Reshaping a nanobody against a Vibrio monooxygenase

Our target is a Vibrio protein annotated as an antibiotic biosynthesis monooxygenase, or possibly one domain of it.

Its sequence: MDTVTLTGYIIVPSKQLAQVRAAMVRHIQLTRQESGCLSFTISQDQANPQKFYVNESFVDKAAFEFHQSRVKRSYWGRVSQDVERHYKINGLDGDKSNNKDR

The starting nanobody, 123 residues long: QVQLVESGGGLAKPGGSLRLSCVATGTIFSIYLYGWYRQAPGKDRELVAEILSSGYTYYADSVKGRFTISRDDAKNAVYLQMSDLKSEDTAVYYCNIDEYLIRDGILRLRKYWGQGTRVTVSS

Structure prediction before any mutation:
Amino acid sequence: MDTVTLTGYIIVPSKQLAQVRAAMVRHIQLTRQESGCLSFTISQDQANPQKFYVNESFVDKAAFEFHQSRVKRSYWGRVSQDVERHYKINGLDGDKSNNKDR
Amino acid sequence: QVQLVESGGGLAKPGGSLRLSCVATGTIFSIYLYGWYRQAPGKDRELVAEILSSGYTYYADSVKGRFTISRDDAKNAVYLQMSDLKSEDTAVYYCNIDEYLIRDGILRLRKYWGQGTRVTVSS
């Protein structure tokens, strides 16, 4: 049973920046309250106000999947629909790569 | 590509039961979540129930105790057993899957929706 780590960054459209930043506060609080969340940080880039670094870790695959489900149902999930996400992840079973869905 | 086909909808009387089914076909990777949503005329689509790959379930308050979601991973299928049906359950029901793909360490999330199956509850 492996920890799941997610690192990367997001780009928030300038027109949505204020709303998305406001929603981040509660999103971080709720994520850190999940029993399976080991760490969760979002920090704004000092040079590009639209770029935010994301670092997350969860105890296992089930914890990560629970997090994804809660995010889908959350206010954060709704207001962040247009955010570009550039994530690397470790600790999940990999894509079988025998499919060309990309 | 993943295709979802819902079935099992129809007409029911208040207090009755229906069992909805949804089968996913095509190239399927890691389905971590099946969901059932519904949309009544003139309303927004709303979440009814979800089931995670771990077996964990979530239900909307309006259906708790009356509906049961289950999944059969061997058949790539999800089911919604609806009991004690009420007129407010009248809607088109959509199944949904969320899957993830990982290539070169990069996570990509994909969502797929069915075309819907109509449920009508009337006396």

The site has a helical face, running from target Lys61 to Arg73, and beside it a strand carrying Tyr87, Lys88 and Ile89, followed by a loop with Leu92. The nanobody meets the helical face with all three CDR loops and some framework, while CDR3 also reaches the strand. Numbering is sequential along each chain, with no antibody scheme.

Every structure here is computed, and every statement about binding is inferred from those structures, with nothing measured. At each step we mutate the nanobody and compare it with the baseline, the best design so far.

First we evaluate p.Asp98Trp + p.Ile106Met, and this binder is predicted to bind more strongly than the starting design. Both positions are in CDR3. Trp98 still packs against target Lys72 but cannot make the aspartate's salt bridge. Ile106 only grazed target Tyr87 and Lys88, whereas the flexible Met106 rests against Lys88. Binder Ile102 loses contact with target Gly94. The new packing may outweigh these losses, though we cannot divide the credit. This becomes the baseline.

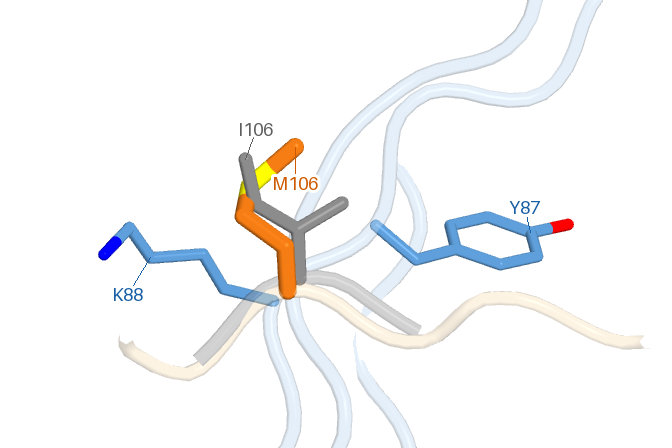
Here p.Ile106Met is shown near Tyr87 and Lys88, with the old side chain gray, the new one orange and target residues blue. Throughout, dashed lines are the polar contacts of just the one model drawn; the text follows the consensus of the predictions, so the two can differ.

The p.Ile102Arg + p.Gly105His variant, set against the baseline, is predicted to be a far weaker binder. In CDR3, Ile102 packed on target Ile89 and Leu92, and Gly105 made a backbone hydrogen bond with Ile89. The variant has no reliable pose, so its contacts are unknown. Plausibly, a charge suits that greasy patch poorly, or the loop needs glycine's flexibility.

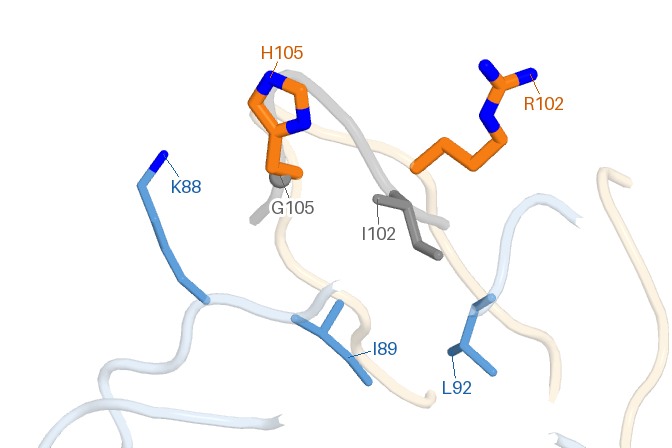
The p.Ile102Arg + p.Gly105His variant is laid onto the earlier pose, beside target Lys88, Ile89 and Leu92.

The p.Met106Thr + p.Leu107Phe variant is expected to leave the binder about as able to bind as before. Thr106 trades packing on target Lys88 for a hydrogen bond to it. Leu107 touched target Ile89, while the larger Phe107 also reaches Leu6, Phe64, Tyr87 and Leu92 and bonds to the Tyr87 backbone. The extra contacts bring no evident gain, so we keep the baseline.

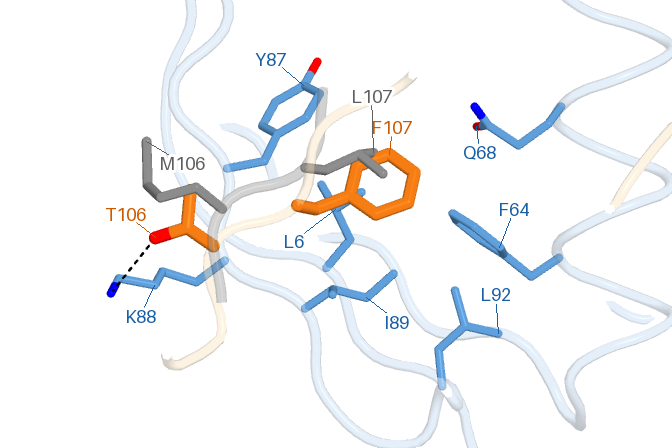
We see p.Met106Thr + p.Leu107Phe with target Leu6, Phe64, Tyr87, Lys88, Ile89 and Leu92.

Think of p.Tyr56Arg + p.Trp98Asp + p.Leu109Ile as a predicted downgrade to binding. Tyr56 in CDR2 lay against target Phe66, Trp98 against Lys72, and Leu109 in CDR3 hardly reached Gln68. The variant cannot be placed with confidence. Since the starting design holds its pose with Asp98, replacing an aromatic partner of Phe66 with a charge is the likelier culprit.

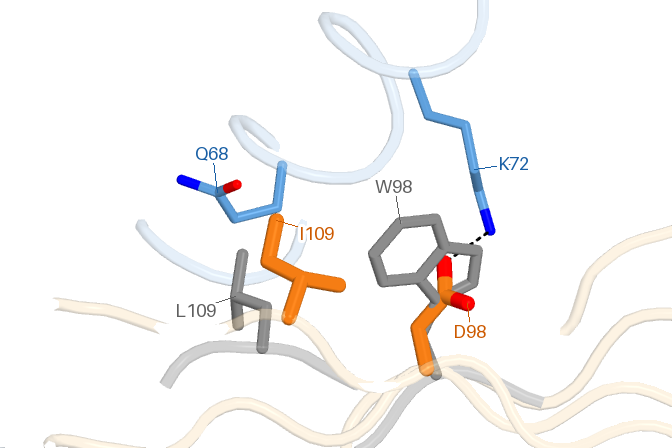
This view shows p.Trp98Asp + p.Leu109Ile near target Gln68 and Lys72.

Here p.Trp98Asp + p.Met106Thr + p.Lys111Asp raises predicted binding. Asp98 regains its salt bridge to target Lys72, and Thr106 hydrogen bonds to Lys88 where methionine packed. Binder Asn96 also gains a hydrogen bond to Lys72, and Leu52 gains packing on target Glu65. Position 111, in CDR3, has no steady contact before or after, but its lysine sat near Lys72 in the starting design, so an acid may ease repulsion. We carry all three mutations forward.

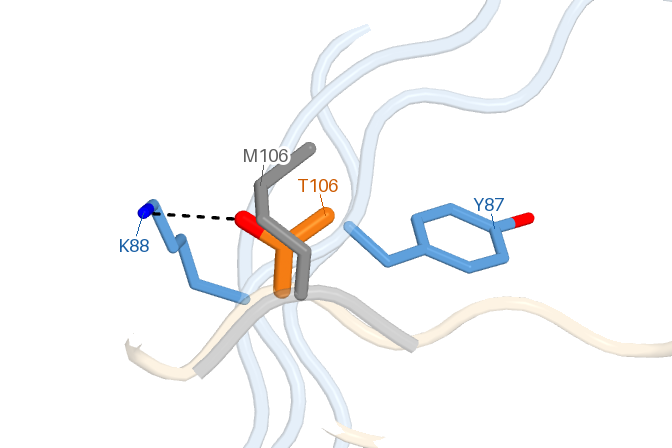
The mutation p.Met106Thr appears beside target Tyr87 and Lys88.

Next, p.Tyr32Ile + p.Glu50Asp + p.Thr106Glu yields a binder predicted to grip the target less firmly than the baseline. In CDR1, Tyr32 covered target Glu65 and Gln68, but Ile32 reaches only Glu65. In CDR2, Asp50 keeps the hydrogen bond to target Ser69 and loses the salt bridge to Arg73. Glu106 packs on target Lys88 without threonine's hydrogen bond. Framework Tyr37 gains packing on target Lys72, apparently too little to compensate.

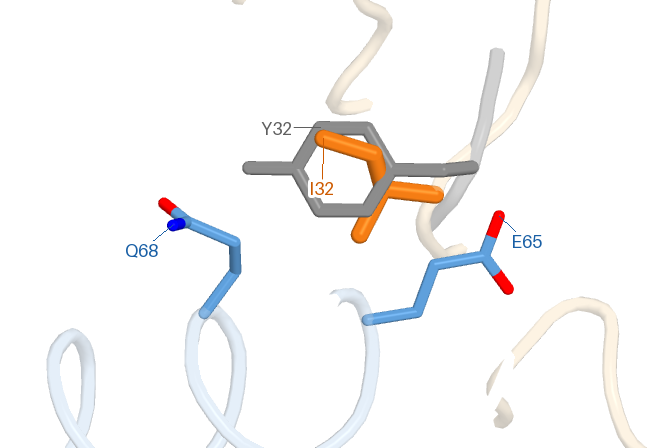
The mutation p.Tyr32Ile is drawn with target Glu65 and Gln68.

We evaluate p.Glu50Asp + p.Thr106Ile, and this binder is predicted to bind more strongly than the baseline. This time the shorter Asp50 keeps the salt bridge to target Arg73 and gives up the bond to Ser69. Ile106 merely brushes target Tyr87 and Lys88, and both the Thr106 hydrogen bond and a backbone hydrogen bond from binder Asp104 to Lys88 disappear. The contacts do not explain the gain. This is our new baseline.

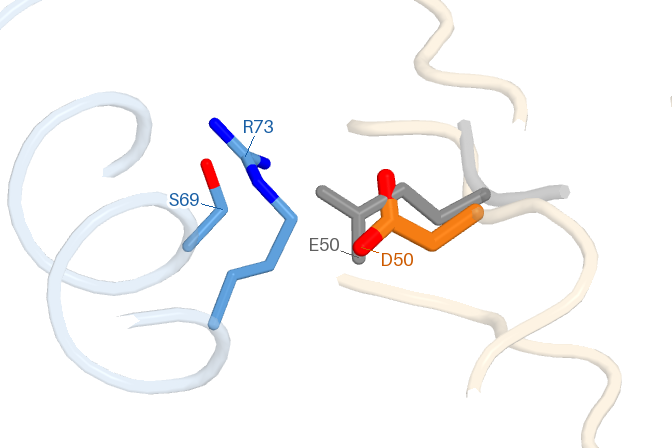
The mutation p.Glu50Asp is shown with target Ser69 and Arg73.

The p.Asn96Val + p.Asp98Asn variant, set against that baseline, is a weaker binder in the prediction. Both CDR3 residues engaged target Lys72. Val96 cannot make asparagine's hydrogen bond and has no steady contact, while Asn98 keeps the packing but lacks the charge for a salt bridge. Removing both polar partners of this lysine probably accounts for the drop.

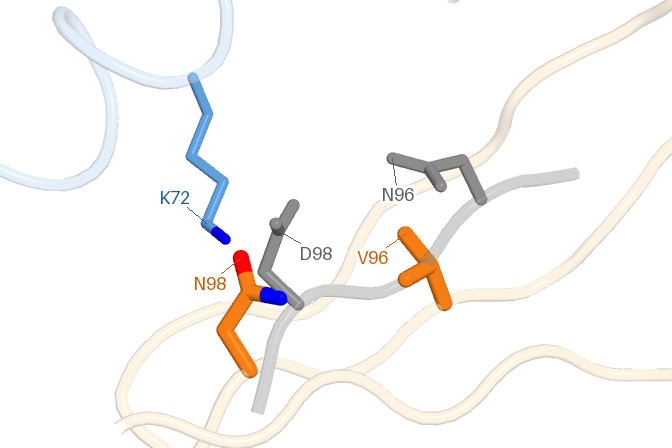
We see p.Asn96Val + p.Asp98Asn around target Lys72.

The p.Tyr100Pro + p.Leu109Tyr variant is expected to leave the binder far less able to bind. Tyr100 in CDR3 hydrogen bonded to target Glu65 and packed on Glu65 and Leu92, whereas Leu109 scarcely met Gln68. No dependable pose emerges. Proline removes both ring and hydroxyl and constrains the backbone, though the bulkier Tyr109 may contribute too.

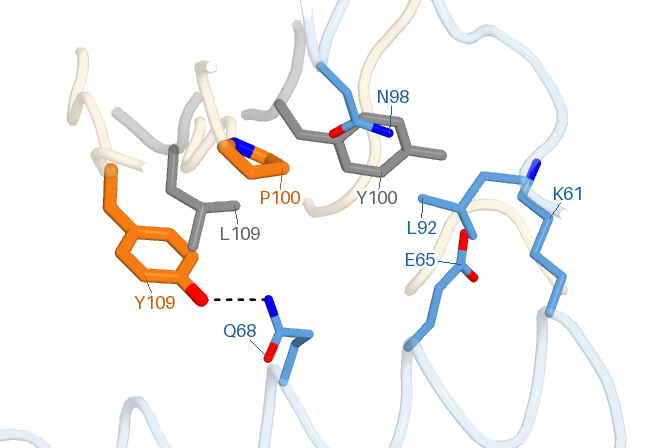
This view shows p.Tyr100Pro + p.Leu109Tyr with target Lys61, Glu65, Gln68 and Leu92.

Think of p.Leu52Phe + p.Tyr56Asn as a large downgrade to predicted binding. In CDR2, Leu52 fitted against target Glu65, Phe66 and Ser69, with Tyr56 also on Phe66. The variant's placement is uncertain. Phenylalanine may crowd the helix, and the small, polar asparagine may leave Phe66 uncovered.

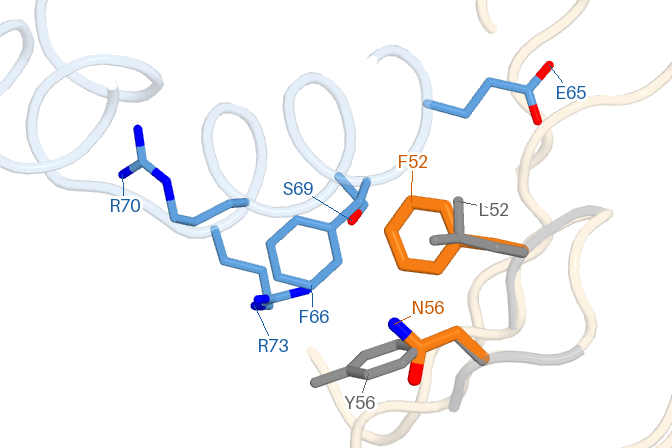
The p.Leu52Phe + p.Tyr56Asn variant is laid onto the earlier pose, near target Glu65, Phe66 and Ser69.

Here p.Tyr100Ile + p.Asp111Glu lowers predicted binding. Ile100 keeps target Leu92 and picks up Phe64, but loses both the packing and the hydrogen bond at Glu65. The longer Glu111 forms a salt bridge with target Lys72, which Asp111 only skimmed. That new bridge seems not to repay the loss of a tyrosine able to serve polar and nonpolar neighbors together.

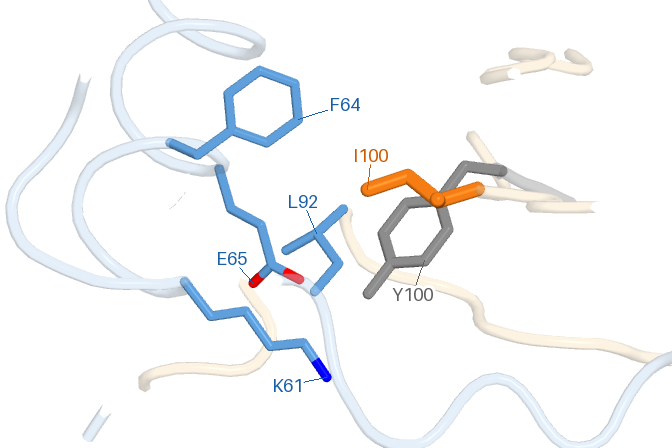
The mutation p.Tyr100Ile appears among target Lys61, Phe64, Glu65 and Leu92.

Next, p.Tyr56Trp + p.Ile102Pro + p.Gly105Asp yields a binder predicted to grip far less firmly. These mutations disturb the Tyr56 contact with target Phe66, the Ile102 packing on Ile89 and Leu92, and the glycine that pairs with the Ile89 backbone. Without a trustworthy pose we cannot assign blame, but proline and the loss of glycine could each distort CDR3.

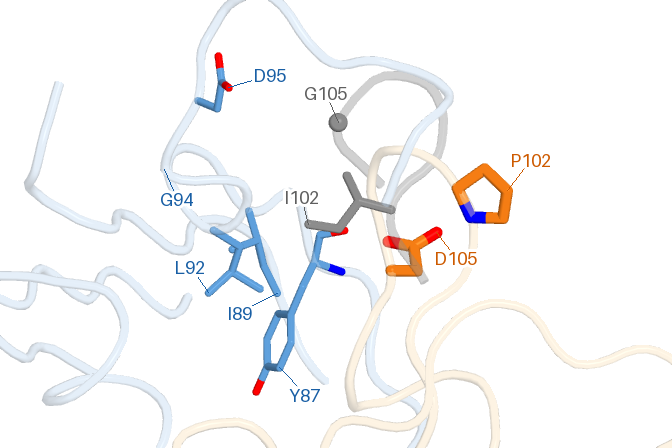
We see p.Ile102Pro + p.Gly105Asp near target Tyr87, Ile89 and Leu92.

We evaluate p.Tyr32Trp + p.Asp50Asn, and this binder is predicted to bind more weakly than the baseline. Trp32 keeps tyrosine's contacts with target Glu65 and Gln68 and adds Ser69. Asn50 is about the size of aspartate but neutral, and the salt bridge to target Arg73 fades to a glancing touch. The lost charge is the simplest reading, although the larger ring may also cost something.

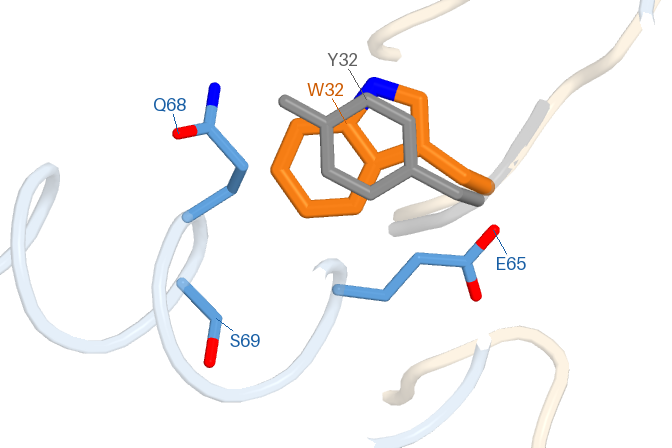
The mutation p.Tyr32Trp is drawn with target Glu65, Gln68 and Ser69.

The p.Leu33Tyr + p.Asp50Glu variant, set against the baseline, is predicted to be a weaker binder. In CDR1, Leu33 touched target Ser69, and Tyr33 extends that contact to Lys72. Glu50 preserves the salt bridge to target Arg73, and binder Ser54 gains packing on target Ala62. These contacts do not explain the decline, though two larger side chains may fit less comfortably.

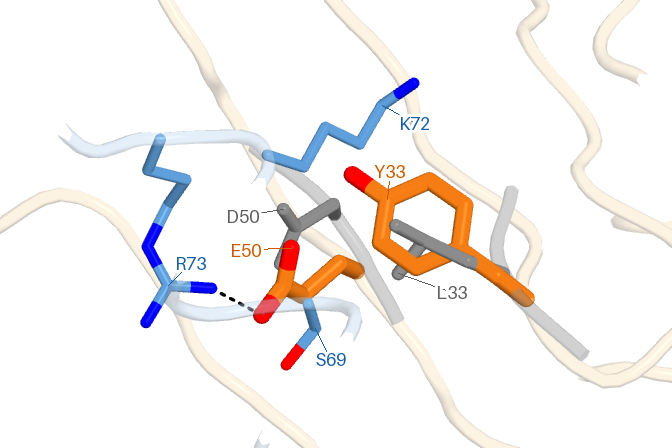
This view shows p.Leu33Tyr + p.Asp50Glu with target Ser69, Lys72 and Arg73.

The p.Tyr100Glu + p.Gly105Ser + p.Leu107Val variant is expected to be far less able to bind, and it has no convincing pose. Glu100 would put a negative charge where tyrosine bonded to target Glu65. Ser105 replaces the glycine paired with target Ile89. Val107 shortens a leucine that packed on target Tyr87 and Ile89 and bonded to the Tyr87 backbone. Any of these could loosen CDR3.

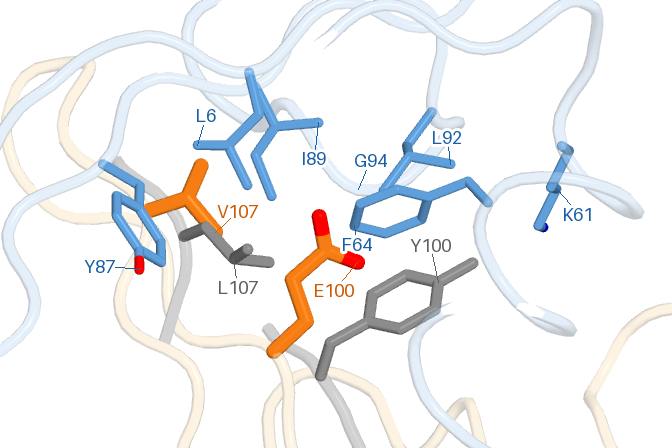
We see p.Tyr100Glu + p.Leu107Val among target Lys61, Phe64, Tyr87, Ile89 and Leu92.

Think of p.Tyr32Asp + p.Asp50Glu + p.Leu52Ile as a steep downgrade to predicted binding. The pose is again unresolved. Glu50 has bridged to target Arg73 in other designs, so suspicion falls elsewhere. Asp32 swaps the ring on target Glu65 and Gln68 for a charge that may repel Glu65, and Ile52, branched near its backbone, may not copy leucine's fit against Glu65, Phe66 and Ser69.

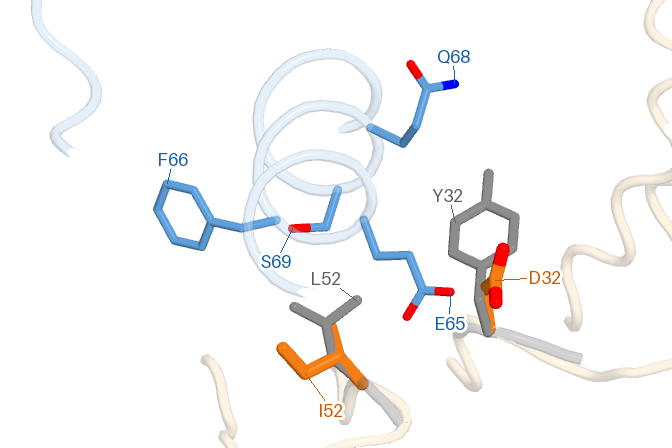
The variant, with p.Tyr32Asp + p.Leu52Ile shown, is laid onto the earlier pose near target Glu65, Phe66, Gln68 and Ser69.

Here p.Tyr32Phe + p.Tyr58Arg + p.Leu107Val sharply lowers predicted binding, and the pose shifts. Phe32 keeps the contacts with target Glu65 and Gln68. In CDR2, Tyr58 packed on target Arg73. Arg58 still does, and adds packing and a hydrogen bond at Ser69, but it brings two positive charges together. Val107 keeps target Ile89 and loses Tyr87, backbone bond included. Binder Leu109 gains target Gln68, yet Ile102 leaves Ile89 and Leu92, and Gly105 loses its backbone bond. Repulsion, the shorter valine, or both may pull CDR3 off the strand.

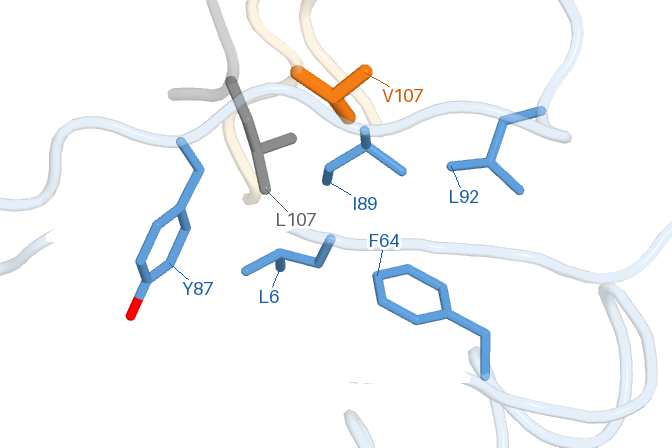
The mutation p.Leu107Val is shown with target Leu6, Phe64, Tyr87, Ile89 and Leu92.

The best design overall is the baseline from step seven. It differs from the start only by p.Glu50Asp + p.Lys111Asp, yet it is predicted to bind far better, with a confidently modelled interface.

Its sequence: QVQLVESGGGLAKPGGSLRLSCVATGTIFSIYLYGWYRQAPGKDRELVADILSSGYTYYADSVKGRFTISRDDAKNAVYLQMSDLKSEDTAVYYCNIDEYLIRDGILRLRDYWGQGTRVTVSS

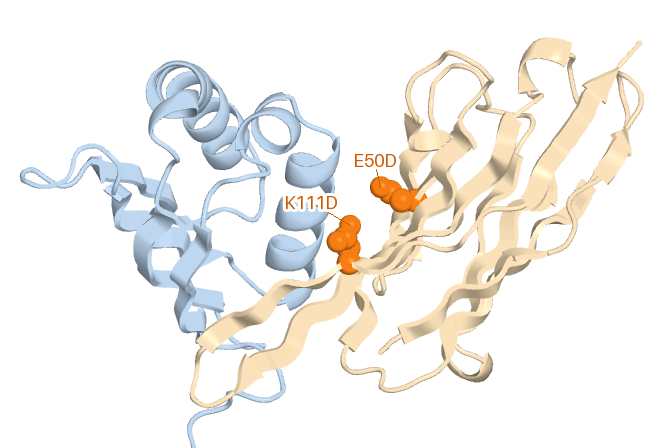
The whole final complex has the target in pale blue, the binder in pale orange and the side chains that differ from the start as orange spheres.

So what does this target want? Mutations always came in groups, so lessons about single positions are inferences. Around target Lys72 and Arg73, the predictions favor acidic and polar partners: Asp50 for Arg73, Asn96 and Asp98 for Lys72, and aspartate over lysine at 111. Tryptophan can also serve at 98, but the best design has the acid.

Along the helix, they favor keeping Tyr32 on target Glu65 and Gln68, Leu33 on Ser69, Leu52 and Tyr56 on Phe66, and Tyr58 and framework Leu47 on Arg73. Ser53 and Tyr100 supply hydroxyls to target Glu65. At the strand and its loop, they favor hydrophobic side chains at 102 and 107, where leucine or phenylalanine fits, with Gly105 and Leu107 pairing with the target backbone. Position 106 is more forgiving.

The predictions argue against like charges near target Glu65, Lys72 or Arg73, against neutralizing position 50, and against prolines or the loss of Gly105 in CDR3. Nor do they reward added contacts as such: the favored design keeps its original packing and matches the charges of the site.